The target is a DUF2493 domain-containing protein from Bacillota.

Target sequence: MQVVIVGSRDSRELTVDDLIQMIPLNCTRLISGGAEGVDQLARQAAETLGIPLTEYLPDYETYGRRAPLVRNSQIIAEADLVLAFWDMSSHGTAHTITECIRRRIPVKVIDLKQLHS

Starting nanobody (VHH), numbered sequentially along the chain: DVQLVESGGGLVQPGGSLRLSCAASESIAGIESLAWYRQGPGEQRELVAVIDSDRNTWYADSVKGRFTISRDNAKNMVYLLMSNLRPEDTAVYYCNRLGARPWGQGTQVTVSS

Here is the predicted structure of the unmutated complex.
Amino acid sequence: MQVVIVGSRDSRELTVDDLIQMIPLNCTRLISGGAEGVDQLARQAAETLGIPLTEYLPDYETYGRRAPLVRNSQIIAEADLVLAFWDMSSHGTAHTITECIRRRIPVKVIDLKQLHS
Amino acid sequence: DVQLVESGGGLVQPGGSLRLSCAASESIAGIESLAWYRQGPGEQRELVAVIDSDRNTWYADSVKGRFTISRDNAKNMVYLLMSNLRPEDTAVYYCNRLGARPWGQGTQVTVSS
């Protein structure tokens, strides 16, 4: 299955090991936005698990300030499952969750603040 | 600004049912996604359920199959029907637009024998 990783850029409590524990055993490819924070952890997780990573960078030249939102809509279209690591406030991740619900793409929302409670 | 006020909490025995209500001060017909969150004792707030404008739903794994979110755009209400309640469902429950602040006072649900 292909798993998309999205999340808030302020992911200070999330570790690579935490992320790996949440990735299904039948995952064959990780997909991320190639940004900082959670996306950087996705790169590390793919490397540790020995599975391919596909990164979708925002196209600022074409979409300007909307590029991260367009990018997120593109990557969830390929997902069998979306893991959304969310601080319960970031607008970009909330928008991605809404898009998953609308398009009926399975999404698991992980509360970044409860990982180490 | 749309204000959302939660009600319907209470004390209930394990295995019991409860329906929470969320009353909006203005029309919710144009609001894309409405959500219930909860915060247990000493815990951080977690997302419990979401309903979009087309009534597609999402549930946290911990409540899937037991909780049902619904919206009544004519009455400007959001509901959370909770069944087969467990002690770990004990929390203050909050209703809001997905990703929005500020939070209301919430409604306390206590599941205890």
């Amino acid at each position: 299955m292909q798993v998309v990783i999205v999340g808030s850029r302020d992911s200070r409590e999330l570790t690579v090991d935490d992320l790996i524990q949440m990735i299904p055993l039948n995952c064959t490819r990780l997909i991320s936005g190639g940004a900082e924070g959670v996306d950087q952890l996705a790169r590390q997780a793919a490397e540790t698990l020995g599975i391919p990573l596909t990164e979708y960078l925002p196209d600022y030249e074409t979409y300007g300030r909307r590029a991260p939102l367009v990018r997120n809509s593109q990557i969830i279209a390929e997902a069998d499952l979306v893991l959304a690591f969310w601080d319960m406030s970031s607008h970009g991740t909330a928008h991605t969750i809404t898009e998953c619900i609308r398009r009926r793409i399975p999404v698991k929302v992980i509360d970044l603040k409860q990982l180490h409670s | 600004d749309v204000q959302l006020v939660e009600s319907g909490g209470g004390l209930v025995q394990p295995g019991g049912s409860l329906r929470l209500s969320c009353a909006a001060s203005e029309s919710i017909a144009g609001i894309e996604s409405l959500a219930w969150y909860r915060q247990g004792p000493g815990e951080q707030r977690e997302l419990v359920a979401v309903i979009d404008s087309d009534r597609n739903t999402w549930y946290a794994d911990s409540v899937k199959g037991r909780f049902t979110i619904s919206r009544d755009n004519a009455k400007n209400m959001v509901y959370l029907l909770m069944s087969n309640l467990r002690p770990e469902d004990t929390a203050v429950y909050y209703c809001n637009r997905l990703g929005a602040r500020p939070w209301g006072q919430g409604t306390q649900v206590t599941v205890s024998s």

All structures and effects on binding described here were predicted by computation, not measured.

The first step paired E32D in the binder's CDR1 with G99A in CDR3, and computed binding went up. The starting design could not be placed reliably on the target, so there were no earlier contacts to compare. In the new model, D32 grazed the target's helix residue T98, while A99 rested against W86 on a target strand. Alanine adds a methyl group and restricts the backbone, either of which might have helped, but this step could not divide the credit between the mutations. The double mutant became the reference, the best design so far and the basis for further mutations.

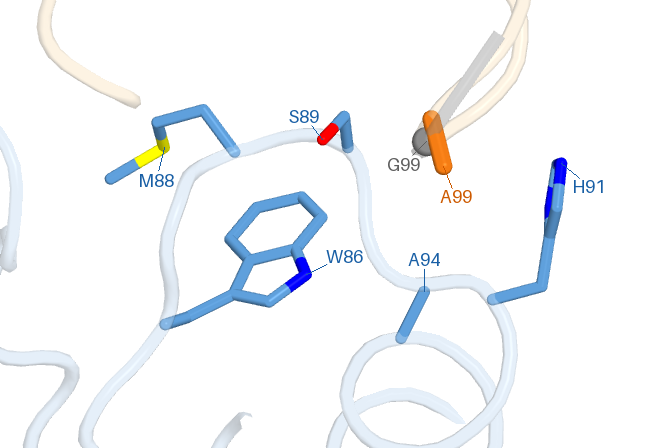
G99A beside target W86, M88, S89 and A94, with the old side chain in gray, the new one in orange and the target's residues in blue. These views use one predicted model apiece and draw its polar contacts as dashes; a bond that most other predictions lack is treated as absent in the text.

Step 2 combined S33H in CDR1 with V50T in CDR2 and ranked far lower. In the reference, S33 hydrogen-bonded to target T98, and V50 lay against target I101 on the same helix. The variant had no dependable binding geometry. Histidine may have been too bulky, or threonine's hydroxyl may have been unwelcome beside an isoleucine; the two effects could not be separated.

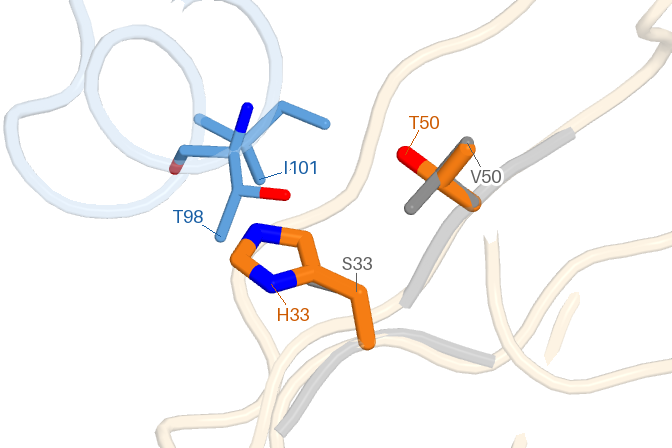
S33H/V50T laid onto the earlier design's pose, with target T98 and I101.

With L98Y in CDR3, step 3 was predicted to destabilize the complex severely. The binder's L98 had nestled against target W86 and A94, a nonpolar surface spanning a strand and a helix. With tyrosine, the model no longer settled on a placement. A longer, rigid ring tipped with a hydroxyl probably did not fit the space that suited leucine.

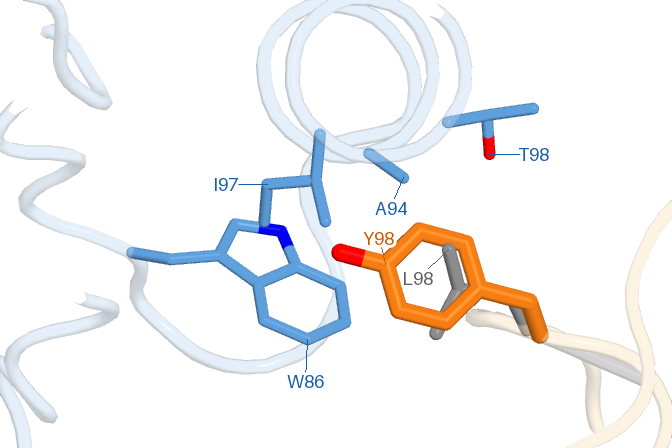
L98Y superimposed on the earlier design's pose, near target W86, A94, I97 and T98.

Step 4 introduced S33A in CDR1 and W58M in CDR2, and the modelled interaction got weaker. A33 kept contact with target T98, though without serine's hydrogen bond. W58 had covered target I101 and V109 and hydrogen-bonded to the backbone of V107. M58 retained the nonpolar contacts but lost that bond, as expected for a side chain without tryptophan's ring NH. This was a plausible cost, although the paired result alone could not assign it to either mutation.

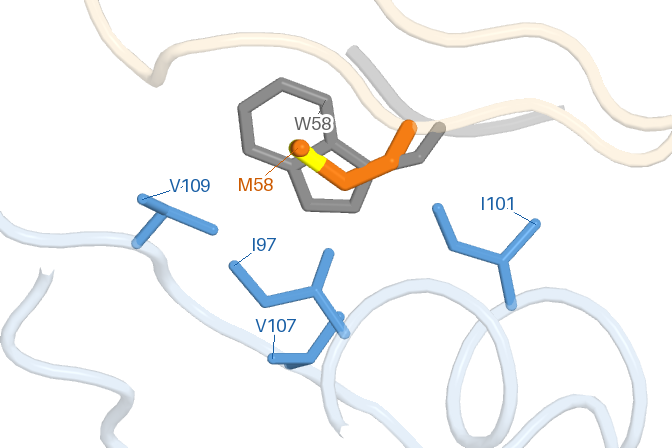
W58M among target I97, I101, V107 and V109.

Computed binding went down in step 5, which made R101N in CDR3. The binder's R101 had only brushed S89 in a target loop, and the shorter asparagine made no lasting contact with the target. So faint a contact hardly explained the decline, though arginine's reach or charge may have mattered.

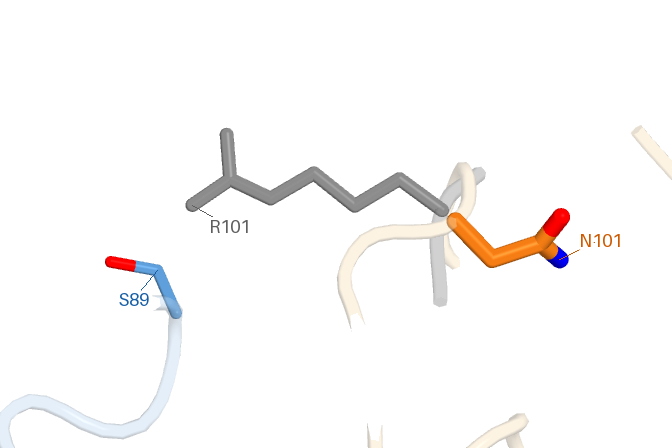
R101N with target S89.

Step 6, A99G, restored the original CDR3 glycine and ranked lower. Where A99 had sat against target W86, glycine only skimmed W86, M88 and S89. Elsewhere, binder D52 lost its contact with target I101, and binder R101 came near the similarly positive K113 of the target. Because D32 stayed in place, this reversal isolated the value of A99. Its small methyl group seemed to help seat the loop, with consequences across the interface.

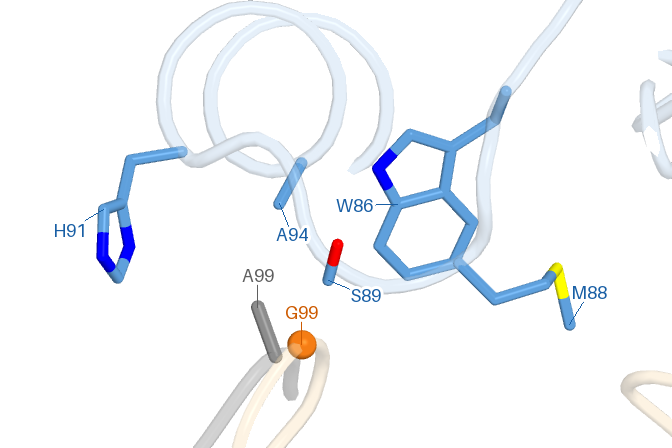
A99G alongside target W86, M88, S89 and A94.

In step 7, D52E in CDR2 made the modelled interaction much weaker. D52 had lain against target I101, whereas the glutamate variant could not be positioned with confidence. The charge was unchanged, so the extra methylene was the likely problem, suggesting little room beside the helix.

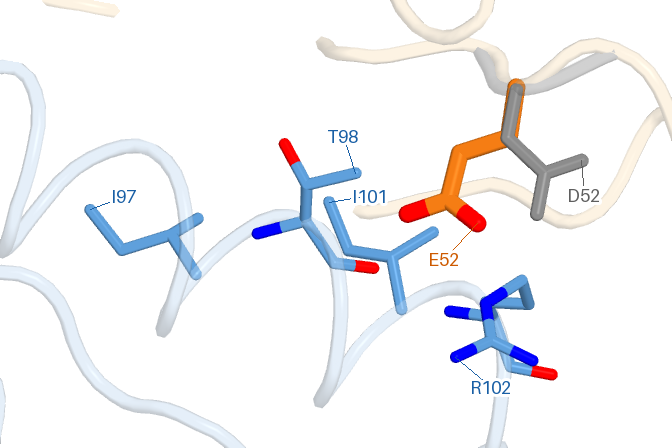
D52E overlaid on the earlier design's pose, with target T98, I101 and R102.

Step 8 tried W58I in CDR2, and computed binding fell sharply. Tryptophan had bridged target I101 and V109 while bonding to the V107 backbone; with isoleucine, no reliable arrangement emerged. Isoleucine is hydrophobic too, but it offers neither a broad, flat face nor a side-chain hydrogen-bond donor, and either could have been missed.

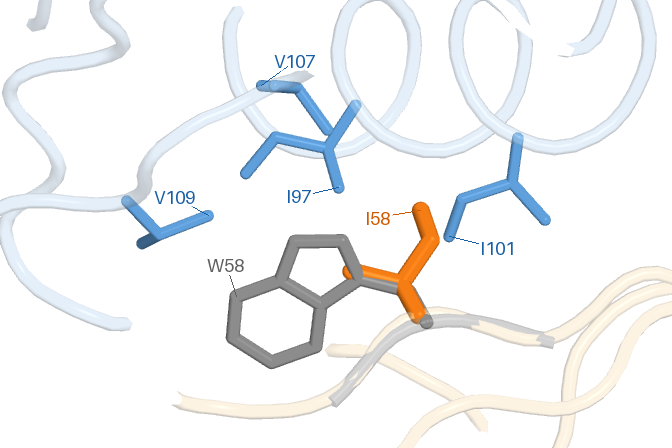
W58I placed on the earlier design's pose, near target I101, V107 and V109.

The CDR2 mutation T57P, in step 9, was predicted to destabilize the complex. Threonine and proline both made only glancing contact with target I101, so the contacts did not account for the result. Proline removes a backbone NH and constrains the chain, which might have disturbed the neighboring binder residues N56 and W58.

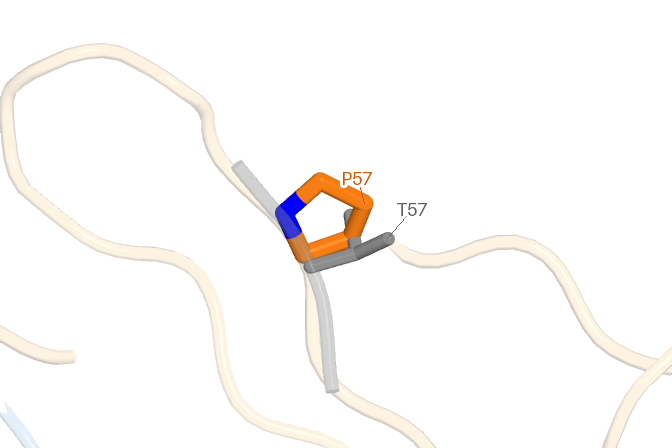
T57P, with no target residue close enough to be drawn.

Step 10 made D52N in CDR2, and the design ranked far below the reference. Aspartate's contact with target I101 gave way to an uncertain placement of the whole binder. Asparagine is nearly the same size, so bulk alone could not explain this. Perhaps a polar group of that size was tolerable here only with aspartate's charge or hydrogen-bonding pattern.

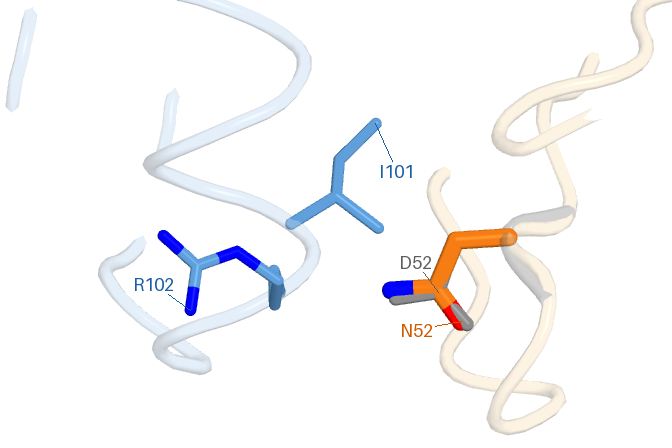
D52N mapped onto the earlier design's pose, with target I101 and R102.

S33T in CDR1 left computed binding about the same in step 11. Serine's hydrogen bond to target T98 was replaced by threonine's packing against that residue. The position evidently had room for one more methyl group, and the hydrogen bond appeared dispensable. With no clear gain, the reference kept S33.

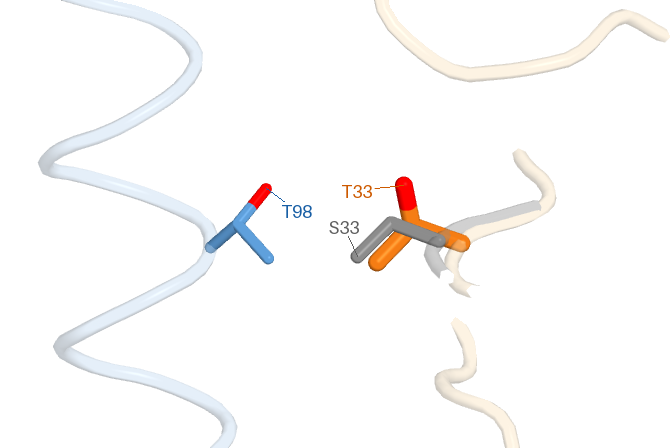
S33T next to target T98.

Step 12 put S33L at the same CDR1 position, and the modelled interaction weakened greatly. The serine had bonded to target T98, but the leucine variant found no convincing way to sit on the target. Leucine reaches farther than serine or threonine and probably crowded the helix.

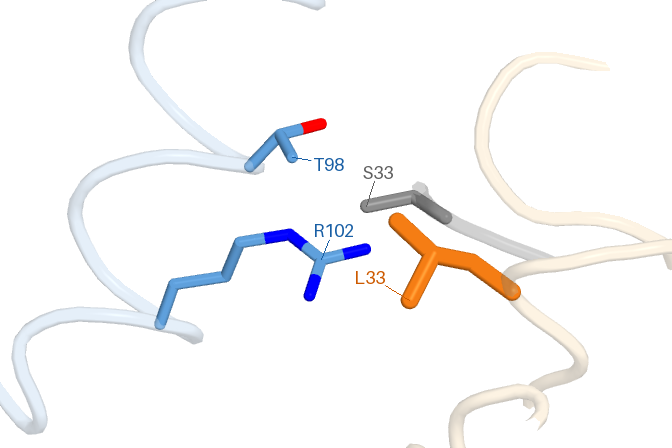
S33L with target T98 and R102.

For S33N, step 13 predicted a strong destabilization of the complex. Asparagine can form hydrogen bonds, yet in place of serine's bond to target T98 it left the binder without a well-defined position. Polar and nonpolar replacements of similar size had now fared alike, pointing to limited space at this CDR1 site.

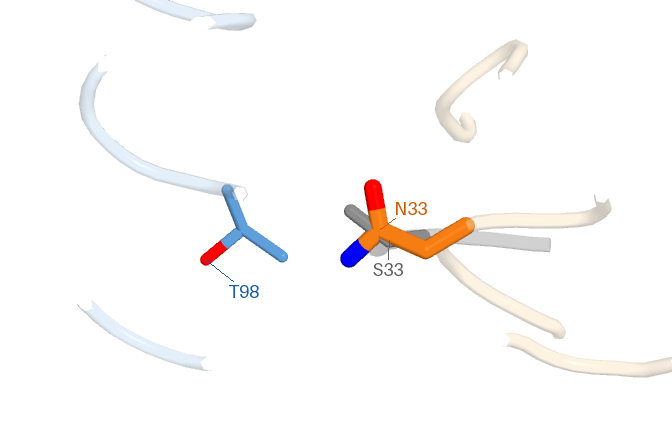
S33N beside target T98.

Computed binding dropped steeply with N56E, the CDR2 mutation of step 14. N56 had leaned on target I101 and hydrogen-bonded to R104 in a target loop. Glutamate might look like a natural partner for that arginine, but the variant gave no trustworthy model of the complex. Its greater length, or a charge held close to I101, may have outweighed any attraction.

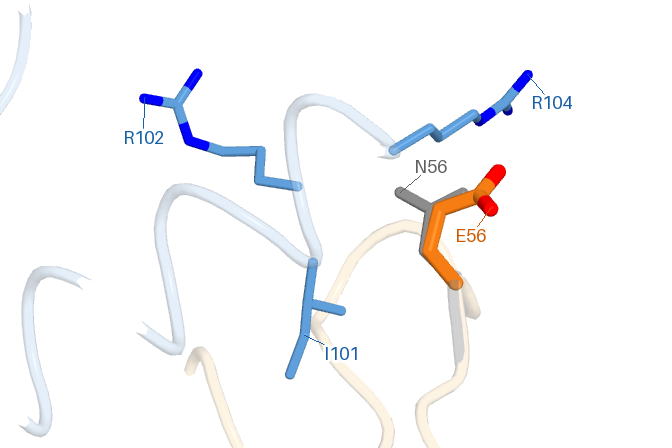
N56E laid onto the earlier design's pose, near target I101, R102 and R104.

Step 15 tested W58L in CDR2 and ranked much lower. As with isoleucine, tryptophan's contacts with target I101, V109 and the V107 backbone gave way to an unresolved placement. Differently branched aliphatic side chains had the same effect, suggesting that hydrophobicity alone could not substitute for the indole ring.

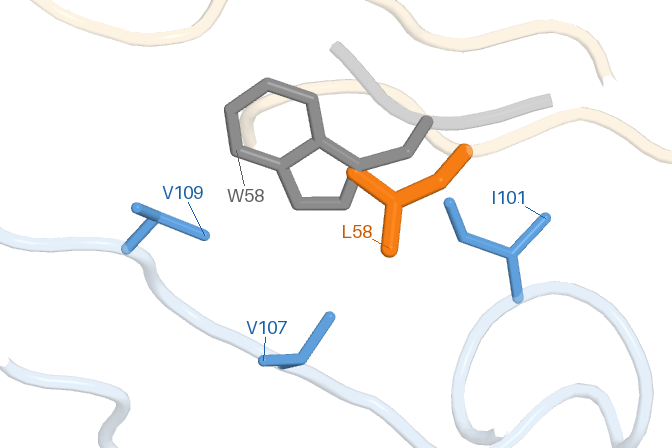
W58L with target I101, V107 and V109.

In step 16, A99L in CDR3 made the modelled interaction far weaker. Alanine had fitted against target W86, while the leucine variant could not be docked reliably. Together with the glycine result, this suggested a narrow size preference: a methyl group was useful, but a larger branched side chain was too much.

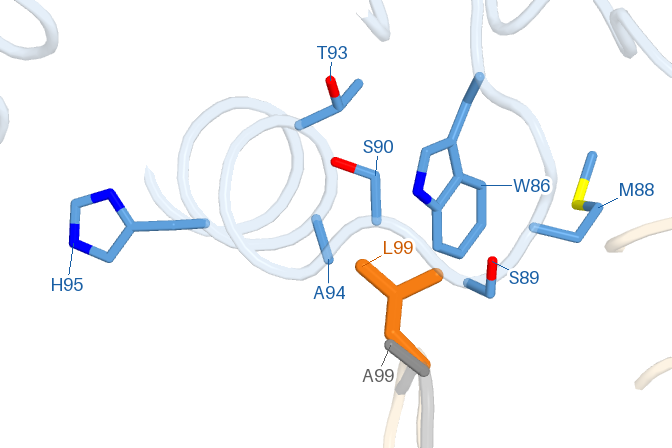
A99L overlaid on the earlier design's pose, among target W86, M88, S89 and A94.

Step 17 made S33A in CDR1 on its own, and computed binding went up. Serine's hydrogen bond to target T98 disappeared, leaving alanine in light contact with that residue. The contacts did not explain the gain directly, but a small side chain with no hydroxyl to bury may have suited the tight space. The result also implicated W58M in the decline at step 4. The S33A variant, still carrying D32 and A99, became the reference.

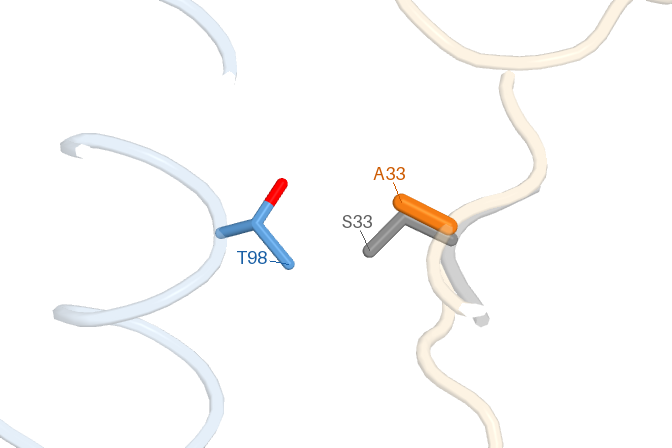
S33A facing target T98.

D52A in CDR2 was predicted to stabilize the complex in step 18. D52 had pressed against target I101, whereas A52 only grazed I101 and R102. The new contacts came from its binder neighbors: S53 hydrogen-bonded to target R102, D54 lay against R102, and N56 bonded to the I101 backbone. Trimming the side chain apparently let the loop settle against the helix, which the larger glutamate and asparagine would not have allowed. A52 was carried into the reference.

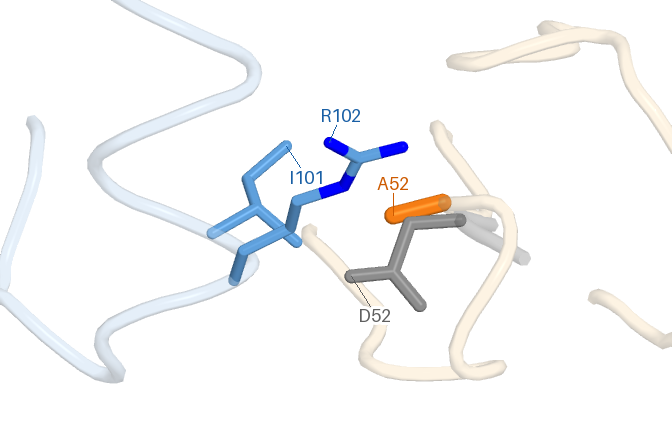
D52A with target I101 and R102.

Step 19, A52K in CDR2, ranked far lower. Alanine's light touch on target I101 and R102 was replaced by an ill-defined binding arrangement. Lysine probably overfilled the space, and its positive charge may also have been repelled by R102. The reference kept A52.

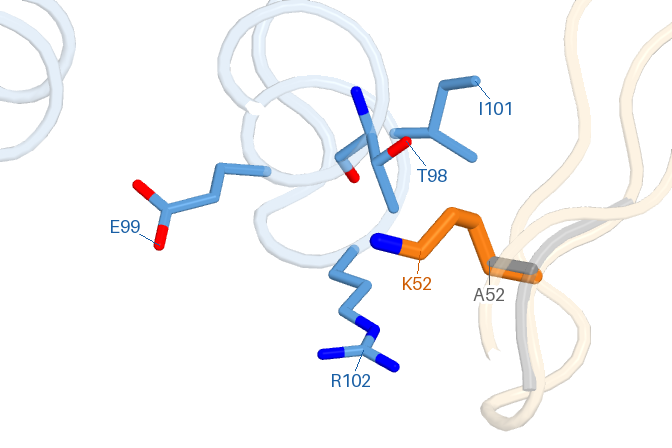
A52K superimposed on the earlier design's pose, with target T98, E99, I101 and R102.

The best design overall came from step 18 and carried E32D/S33A/D52A/G99A. It ranked far higher than the starting nanobody, and its interface was predicted with moderate confidence.

Final sequence: DVQLVESGGGLVQPGGSLRLSCAASESIAGIDALAWYRQGPGEQRELVAVIASDRNTWYADSVKGRFTISRDNAKNMVYLLMSNLRPEDTAVYYCNRLAARPWGQGTQVTVSS

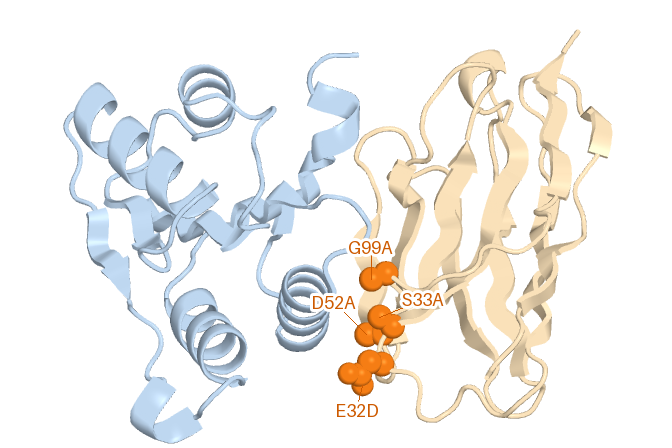
The whole final complex, with the target in pale blue, the binder in pale orange and the side chains that differ from the start as orange spheres.

For this target, the predictions favored large side chains on its nonpolar patches and small ones where the binder's loops came close. In the final model, binder W58 covered target I101 and V109 and hydrogen-bonded to the V107 backbone, while V50 added contact with I101. Binder L98 met target W86 and A94. The framework contributed too, although it was never mutated: L47 lay against target W86 and M88, Y37 against M88, and Q44 formed hydrogen bonds with K113 and Q114.

Around target R102, the modelled interface relied on short polar side chains. Binder D32 formed a salt bridge with it, S53 a hydrogen bond and D54 a packing contact, while N56 bonded to the backbone of I101 and R102. Alanine was the favored residue at binder positions 33, 52 and 99, which ended up facing target T98, the I101 and R102 pair, and S89, respectively. Arginine ranked higher than asparagine at binder position 101, despite finishing near the like charge of target K113.

The predictions argued against side chains larger than threonine at binder position 33, glutamate, asparagine or lysine at 52, and glycine or leucine at 99. They also disfavored glutamate at 56, proline at 57, aliphatic replacements for W58 and tyrosine at 98. What they favored was keeping W58, L98 and N56, with alanines at the tight spots so that the loops could lie close to the target.